# Mutations in a nanobody modelled against a Trm112 family protein

Target, a Trm112 family protein from Nitrosopumilus: MNKTMIDILACPIDKSFPLELFEIEENNNIVSEGVLFCSKCSRFYPIIEEIPIMLPDELRDKKQEIEFLKNFRDKLPEKIITKANPWHL

Starting nanobody (VHH): QVQLVESGGGLVQAGGSLRLSCAASGFTIEDATGAWYRQAPGKEREWVAAISGTGRYTKYADSVKGRFTISRDNAKNTVYLQMNSLKPEDTAVYYCYVVGYGQYWGQGTQVTVSA

In silico complex, binder last:
């Protein structure tokens, strides 16, 4: 995901703007691993292999995203790791 | 005037192929994530494939791996879905979804695969 998209991306659930970006891995303004976070509904949206998973809950893969949270537990704040919607550790 | 227009749907026999196109107008797909979803009658919409903004990464649902290929052409402002070895269970309305300079859905194109 190009970083500049944080200036225009909104939460797919409640349309809140701006989303908060947490970068885990980045190269040349492309975020390859990270999180977009909505402060209104406390939903997180992982960025996995440059793809932001900005979807309704029913279209998301819980197993993959729990694995993502486990893999990056030390790189993300508690509001994401243990408290975020739609699931957390 | 911002829109996504899907094309390339239709009726095809099992084992056949179709190529879907999703042309964007009013915005650029450069650096945007492209995806395809589908919805069969009486079923929930399901994800089919996604392509990263750089085109470096592609992902597929297990049900279509090895049969479907997502691609993009930024010069034509278009995302594609090549569908090979089509099965009757692939019958659905196919929707384009783009996340970049906005979050846009297309209106859908019907794909019908006859036995």

The site combined a largely nonpolar target surface (Met5, Ile8, Ile51, Met54, Leu55, Leu59) with polar Asn2 and the acidic loop residues Glu49 and Glu50. Numbering is sequential along each chain, not by an antibody scheme.

All structures and binding outcomes were computed, and none was tested experimentally. Each step mutated the best nanobody so far, called the parent sequence.

## Step 1: Leucine in place of Gly100

Gly100, in CDR3, only grazed target Met5, Ile8 and Leu9. Putting leucine there pushed predicted binding downward, and the parent sequence was kept. The variant had no reliable pose, perhaps because the loop needed glycine's small size or flexibility.

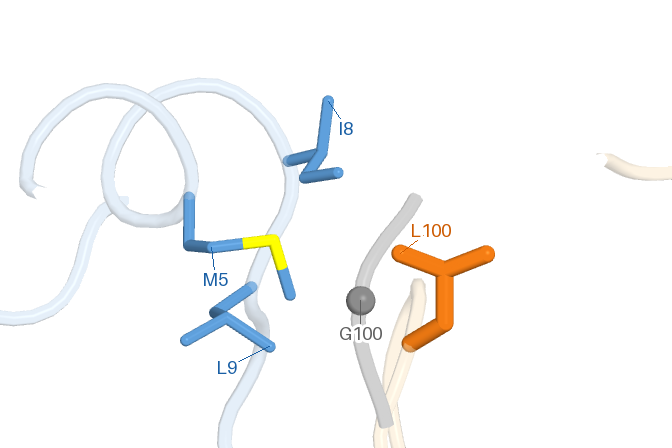
Leucine in place of Gly100 near target Met5, Ile8 and Leu9, with old side chains gray, new ones orange and target residues blue. Only one of the repeated predictions is pictured each time, with dashes for its possible hydrogen bonds; some don't hold up in repeat predictions, and the text doesn't count them.

## Step 2: Alanine in place of Val99

Val99, in CDR3, rested against target Met54. By the model's reckoning, the alanine variant was a weaker binder than the parent sequence, and it was dropped. Its placement was uncertain; losing two methyl groups plausibly left the methionine poorly covered.

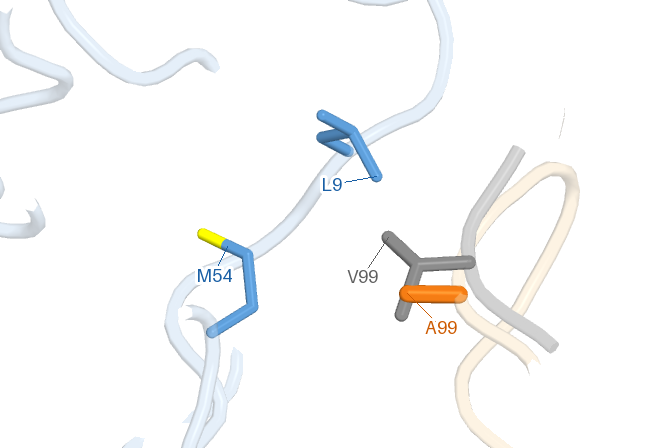
Alanine in place of Val99, with target Leu9 and Met54.

## Step 3: Isoleucine, tyrosine and tryptophan in place of Asp31, Ser52 and Thr54

Asp31, in CDR1, hydrogen-bonded to target Asn2. In CDR2, Ser52 and Thr54 both hydrogen-bonded to target Glu50, and touched target Ile51 and Ile30, respectively. Relative to the parent sequence, the triple mutant was predicted to bind worse and was discarded. No dependable pose emerged. Bulky replacements may have disrupted these polar contacts, but no single mutation could be blamed.

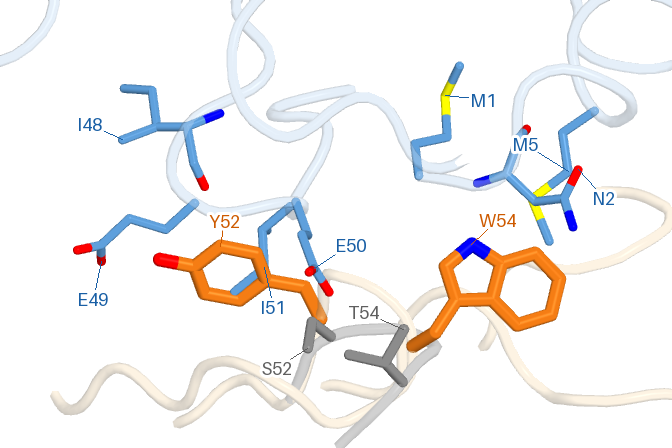
Tyrosine and tryptophan in place of Ser52 and Thr54, overlaid on the parent pose near target Glu49, Glu50 and Ile51.

## Step 4: Methionine in place of Asp31, alanine in place of Thr33 and Thr54

Asp31 and Thr54 bonded to target Asn2 and Glu50, respectively, while Thr33 of CDR1 leaned on target Ile51. With these three mutations, the nanobody appeared in the model to bind less tightly, so the parent sequence stayed. The pose was unresolved. Lost hydrogen bonds and reduced packing could each have contributed.

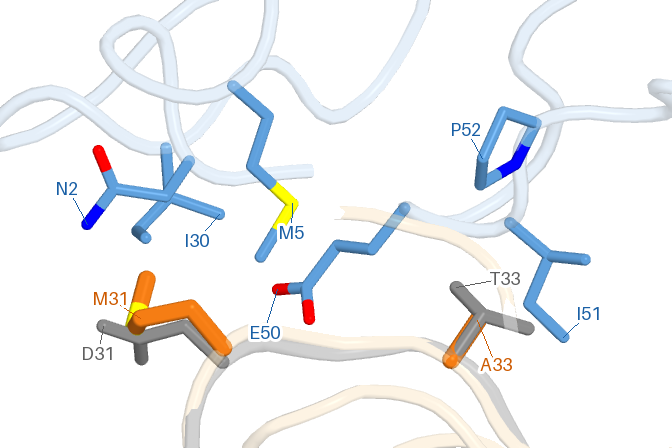
Methionine and alanine in place of Asp31 and Thr33, overlaid on the parent pose near target Asn2 and Ile51.

## Step 5: Aspartate, tyrosine and glycine in place of Ser52, Arg56 and Tyr101

Ser52 hydrogen-bonded to target Glu50, Arg56 of CDR2 formed a salt bridge with it, and Tyr101 of CDR3 lay against target Ile8. Adding these mutations was expected to weaken binding, and they were not retained. The complex could not be modelled with confidence. Possible causes included a more negative CDR2 facing the glutamate and the missing ring at position 101.

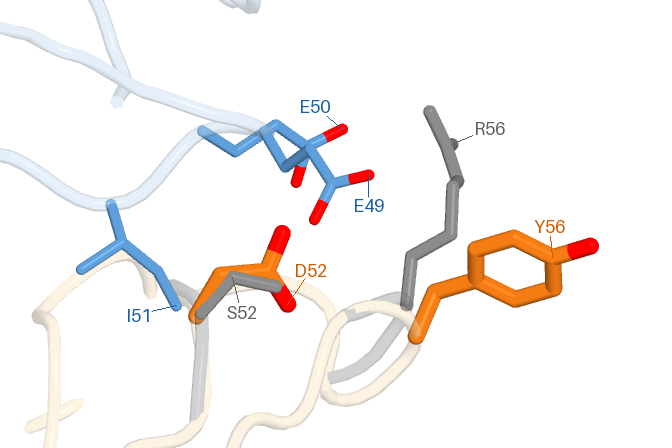
Aspartate and tyrosine in place of Ser52 and Arg56, overlaid on the parent pose near target Glu49, Glu50 and Ile51.

## Step 6: Tryptophan in place of Tyr101

Tyr101 contacted target Ile8. Exchanging it for tryptophan pushed predicted binding sharply upward, and this variant became the parent sequence. The larger ring kept that contact and also reached target Asn2 and Met5, probably burying more of the N-terminal helix.

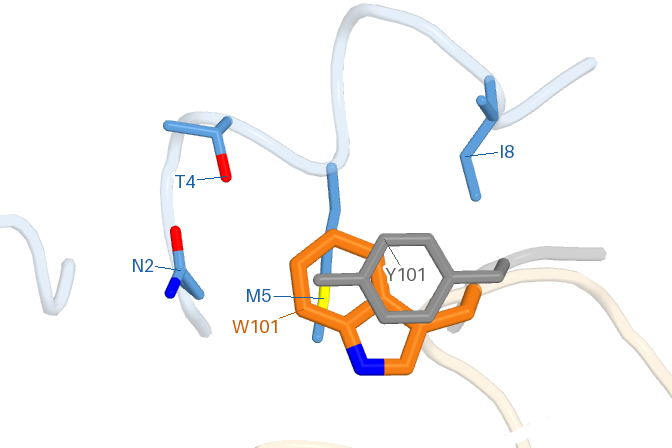
Tryptophan in place of Tyr101, with target Asn2, Thr4, Met5 and Ile8.

## Step 7: Aspartate in place of Ser52

Ser52 hydrogen-bonded to target Glu50 and nestled against target Ile51. The model rated the aspartate variant a far weaker binder than the parent sequence, which was retained. No convincing pose was found. Replacing a hydroxyl donor with a carboxylate likely removed the bond and repelled the glutamate.

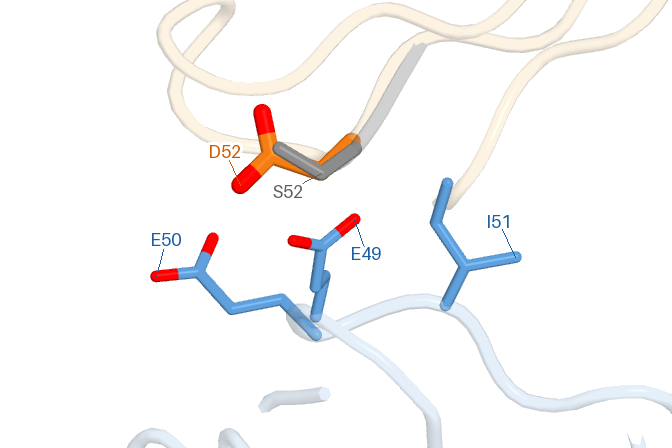
Aspartate in place of Ser52, overlaid on the parent pose near target Glu49, Glu50 and Ile51.

## Step 8: Glycine in place of Asp31

Asp31 touched and hydrogen-bonded to target Asn2. Relative to the parent sequence, the glycine variant was predicted to bind much worse and was set aside. It lacked a trustworthy pose. Glycine has no side chain to accept the bond and may also have loosened CDR1.

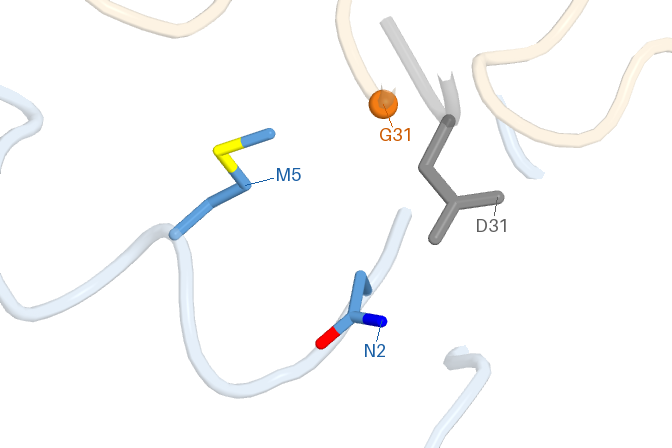
Glycine in place of Asp31, with target Asn2 and Met5.

## Step 9: Phenylalanine in place of Gly100

Gly100 lay just within reach of target Met5, Ile8 and Leu9. With phenylalanine there, the nanobody appeared to bind far less tightly in the model, and the parent sequence stood. As with leucine, the pose was uncertain, suggesting little room for bulk despite the nonpolar surroundings.

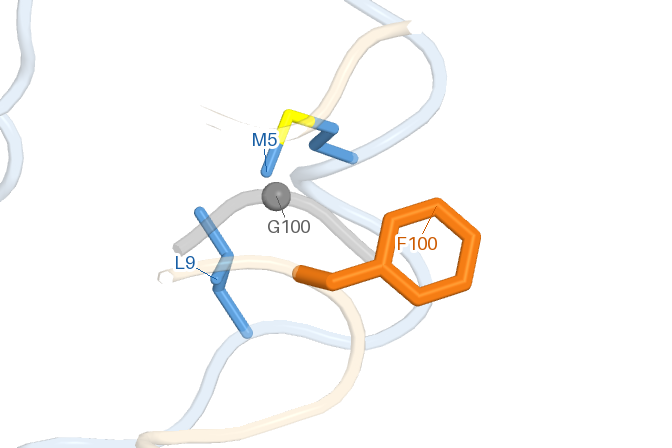
Phenylalanine in place of Gly100, with target Met5 and Leu9.

## Step 10: Methionine, tyrosine and leucine in place of Glu30, Trp101 and Gln103

Glu30, in CDR1, brushed target Met5, and Trp101 covered target Asn2, Met5 and Ile8. Gln103, in CDR3, hydrogen-bonded to the backbone of target Ala10. Together, the mutations were expected to tighten binding, and all were carried forward.

Met30 made no persistent target contact. The restored Tyr101 hydrogen-bonded to target Thr4 and touched target Met5 and Ile8. Leu103 settled against target Leu9, Pro12 and Met54, while nanobody Val99 gained contact with target Pro52. Broader nonpolar packing may have outweighed the lost backbone bond, although this step alone could not apportion credit.

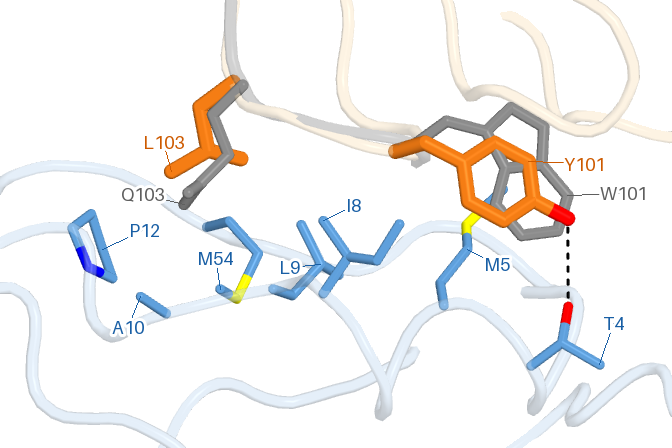
Tyrosine and leucine in place of Trp101 and Gln103, with target Thr4, Met5, Ile8, Leu9, Pro12 and Met54.

## Step 11: Valine in place of Leu103

Leu103 sat among target Leu9, Pro12 and Met54. Shortening it to valine drove predicted binding steeply downward, so leucine remained. Valine scarcely reached target Pro12 and was apparently too short for this patch. Nanobody Arg45, Val99 and Tyr101 also lost their respective contacts with target Leu59, Pro52 and Thr4.

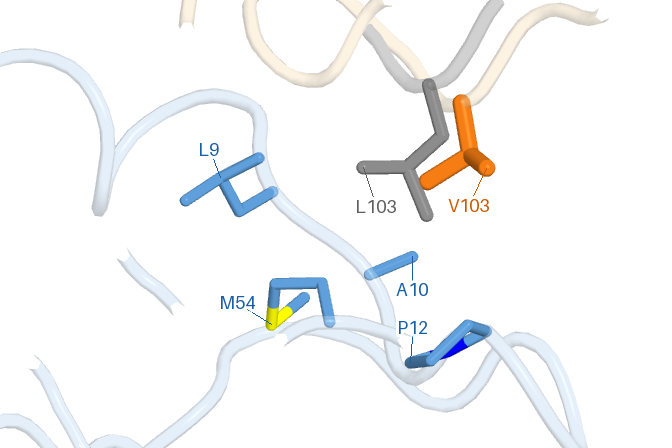
Valine in place of Leu103, with target Leu9, Ala10, Pro12 and Met54.

## Step 12: Glutamine in place of Leu103

This mutation returned the original glutamine to the position facing target Leu9, Pro12 and Met54. By the model's reckoning, the variant was a much weaker binder than the parent sequence, and it was rejected. No pose was well supported. This reversal isolated Leu103 as important to the step 10 design and, with the valine result, suggested that both reach and nonpolar character mattered.

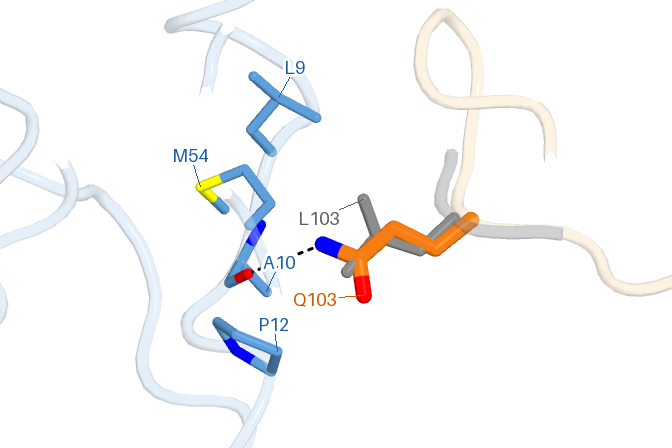
Glutamine in place of Leu103, with target Leu9, Ala10, Pro12 and Met54.

## Step 13: Leucine in place of Ile51

The nanobody's Ile51, in CDR2, made only glancing contact with the target's own Ile51. The leucine variant was predicted to bind better than the parent sequence and replaced it. Leu51 had no lasting target contact, but nanobody Arg56 now also packed against target Glu50. A shift in CDR2 was possible, though direct contacts did not explain the gain.

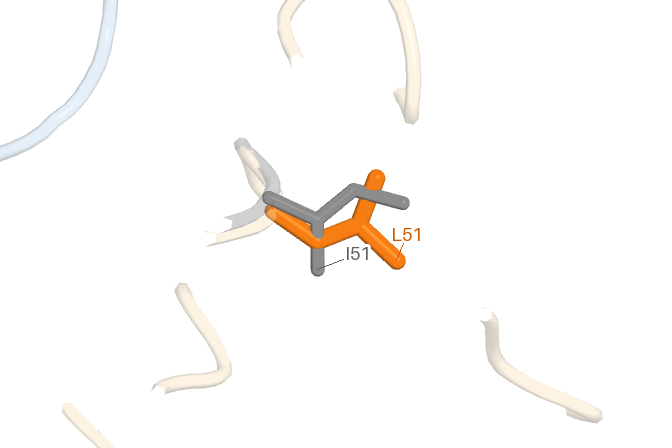
Leucine in place of nanobody Ile51, with no target residue close enough to be drawn.

## Step 14: Arginine in place of Ser52

Ser52 still bonded to target Glu50 beside target Ile51. With arginine there, modelled binding appeared far weaker, and serine was kept. The variant had no secure pose. Since both charges had fared poorly, this position probably needed a small hydroxyl-bearing residue more than a charge complementary to the glutamate.

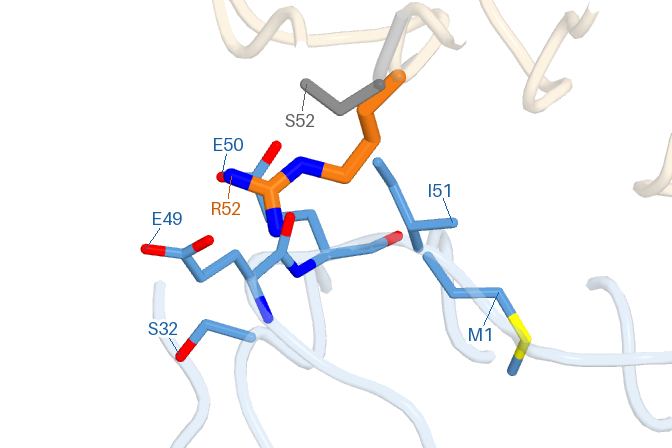
Arginine in place of Ser52, overlaid on the parent pose near target Glu49, Glu50 and Ile51.

## Step 15: Asparagine, lysine and tyrosine in place of Asp31, Tyr57 and Lys59

Asp31 bonded to target Asn2. In CDR2, Tyr57 lay along target Glu49 and Glu50, while Lys59 touched target Ile51 and formed a salt bridge with target Glu49. Adding these mutations was expected to weaken binding greatly, and the parent sequence was unchanged. The pose was indeterminate. Losing the salt bridge or the aromatic packing might have mattered, but the effects could not be separated.

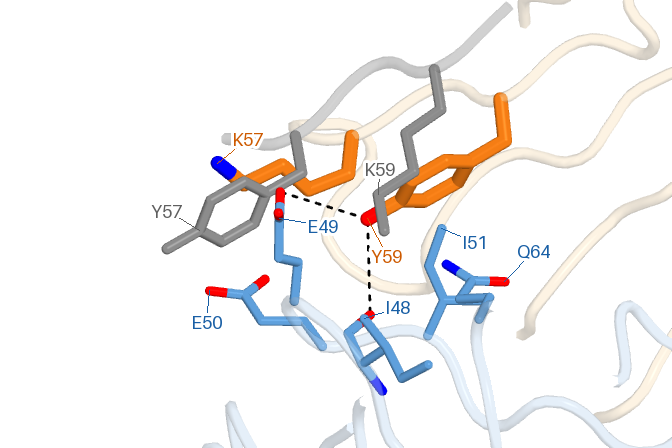
Lysine and tyrosine in place of Tyr57 and Lys59, with target Glu49, Glu50 and Ile51.

## Step 16: Tryptophan in place of Tyr97

Tyr97, in CDR3, hydrogen-bonded to the backbone of target Met54 and touched target Leu55. Substituting tryptophan sent predicted binding far downward, so tyrosine stayed. Trp97 contacted both residues but lacked the hydrogen bond. Nanobody Arg45, Ser52 and Val99 lost their respective packing against target Leu59, Ile51 and Met54, suggesting that the larger ring displaced the interface.

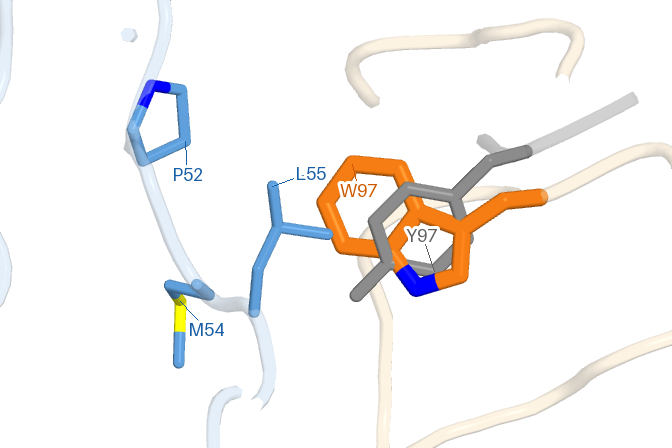
Tryptophan in place of Tyr97, with target Pro52, Met54 and Leu55.

## Final design and target preferences

The best design came from step 13. It differed from the start by Met30, Leu51 and Leu103, had a confidently modelled interface and was predicted to bind far better.

Final nanobody: QVQLVESGGGLVQAGGSLRLSCAASGFTIMDATGAWYRQAPGKEREWVAALSGTGRYTKYADSVKGRFTISRDNAKNTVYLQMNSLKPEDTAVYYCYVVGYGLYWGQGTQVTVSA

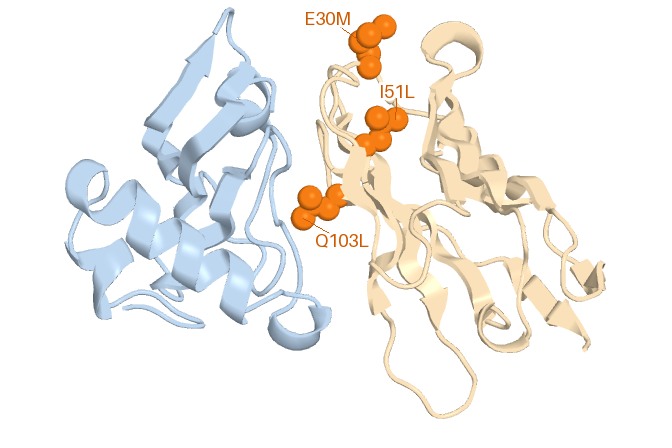
The final complex, with the target pale blue, the nanobody pale orange and side chains that differ from the start as orange spheres.

On the target's nonpolar surface, the predictions favored closely fitted CDR3 side chains: leucine at 103 against target Leu9, Pro12 and Met54, valine at 99 against target Pro52 and Met54, and tyrosine at 97 bonding to the target backbone. Position 101 suited an aromatic ring against the target's N-terminal helix, with tryptophan preferred in the starting sequence and tyrosine present in the final one. Framework Tyr37, Arg45 and Trp105 covered target Leu55 and Leu59 but were never varied.

Elsewhere, the predictions favored keeping nanobody Asp31 for target Asn2 and Ser52 for target Glu50, with leucine at 51 apparently helping indirectly. Nanobody Thr33, Thr54, Arg56, Tyr57 and Lys59 supplied packing, hydrogen bonding and positive charge around the acidic loop, though they were changed only in combinations. The predictions disfavored bulk at nanobody positions 97 and 100, either charge at 52, shorter side chains at 31, 99 and 103, and polar glutamine at 103.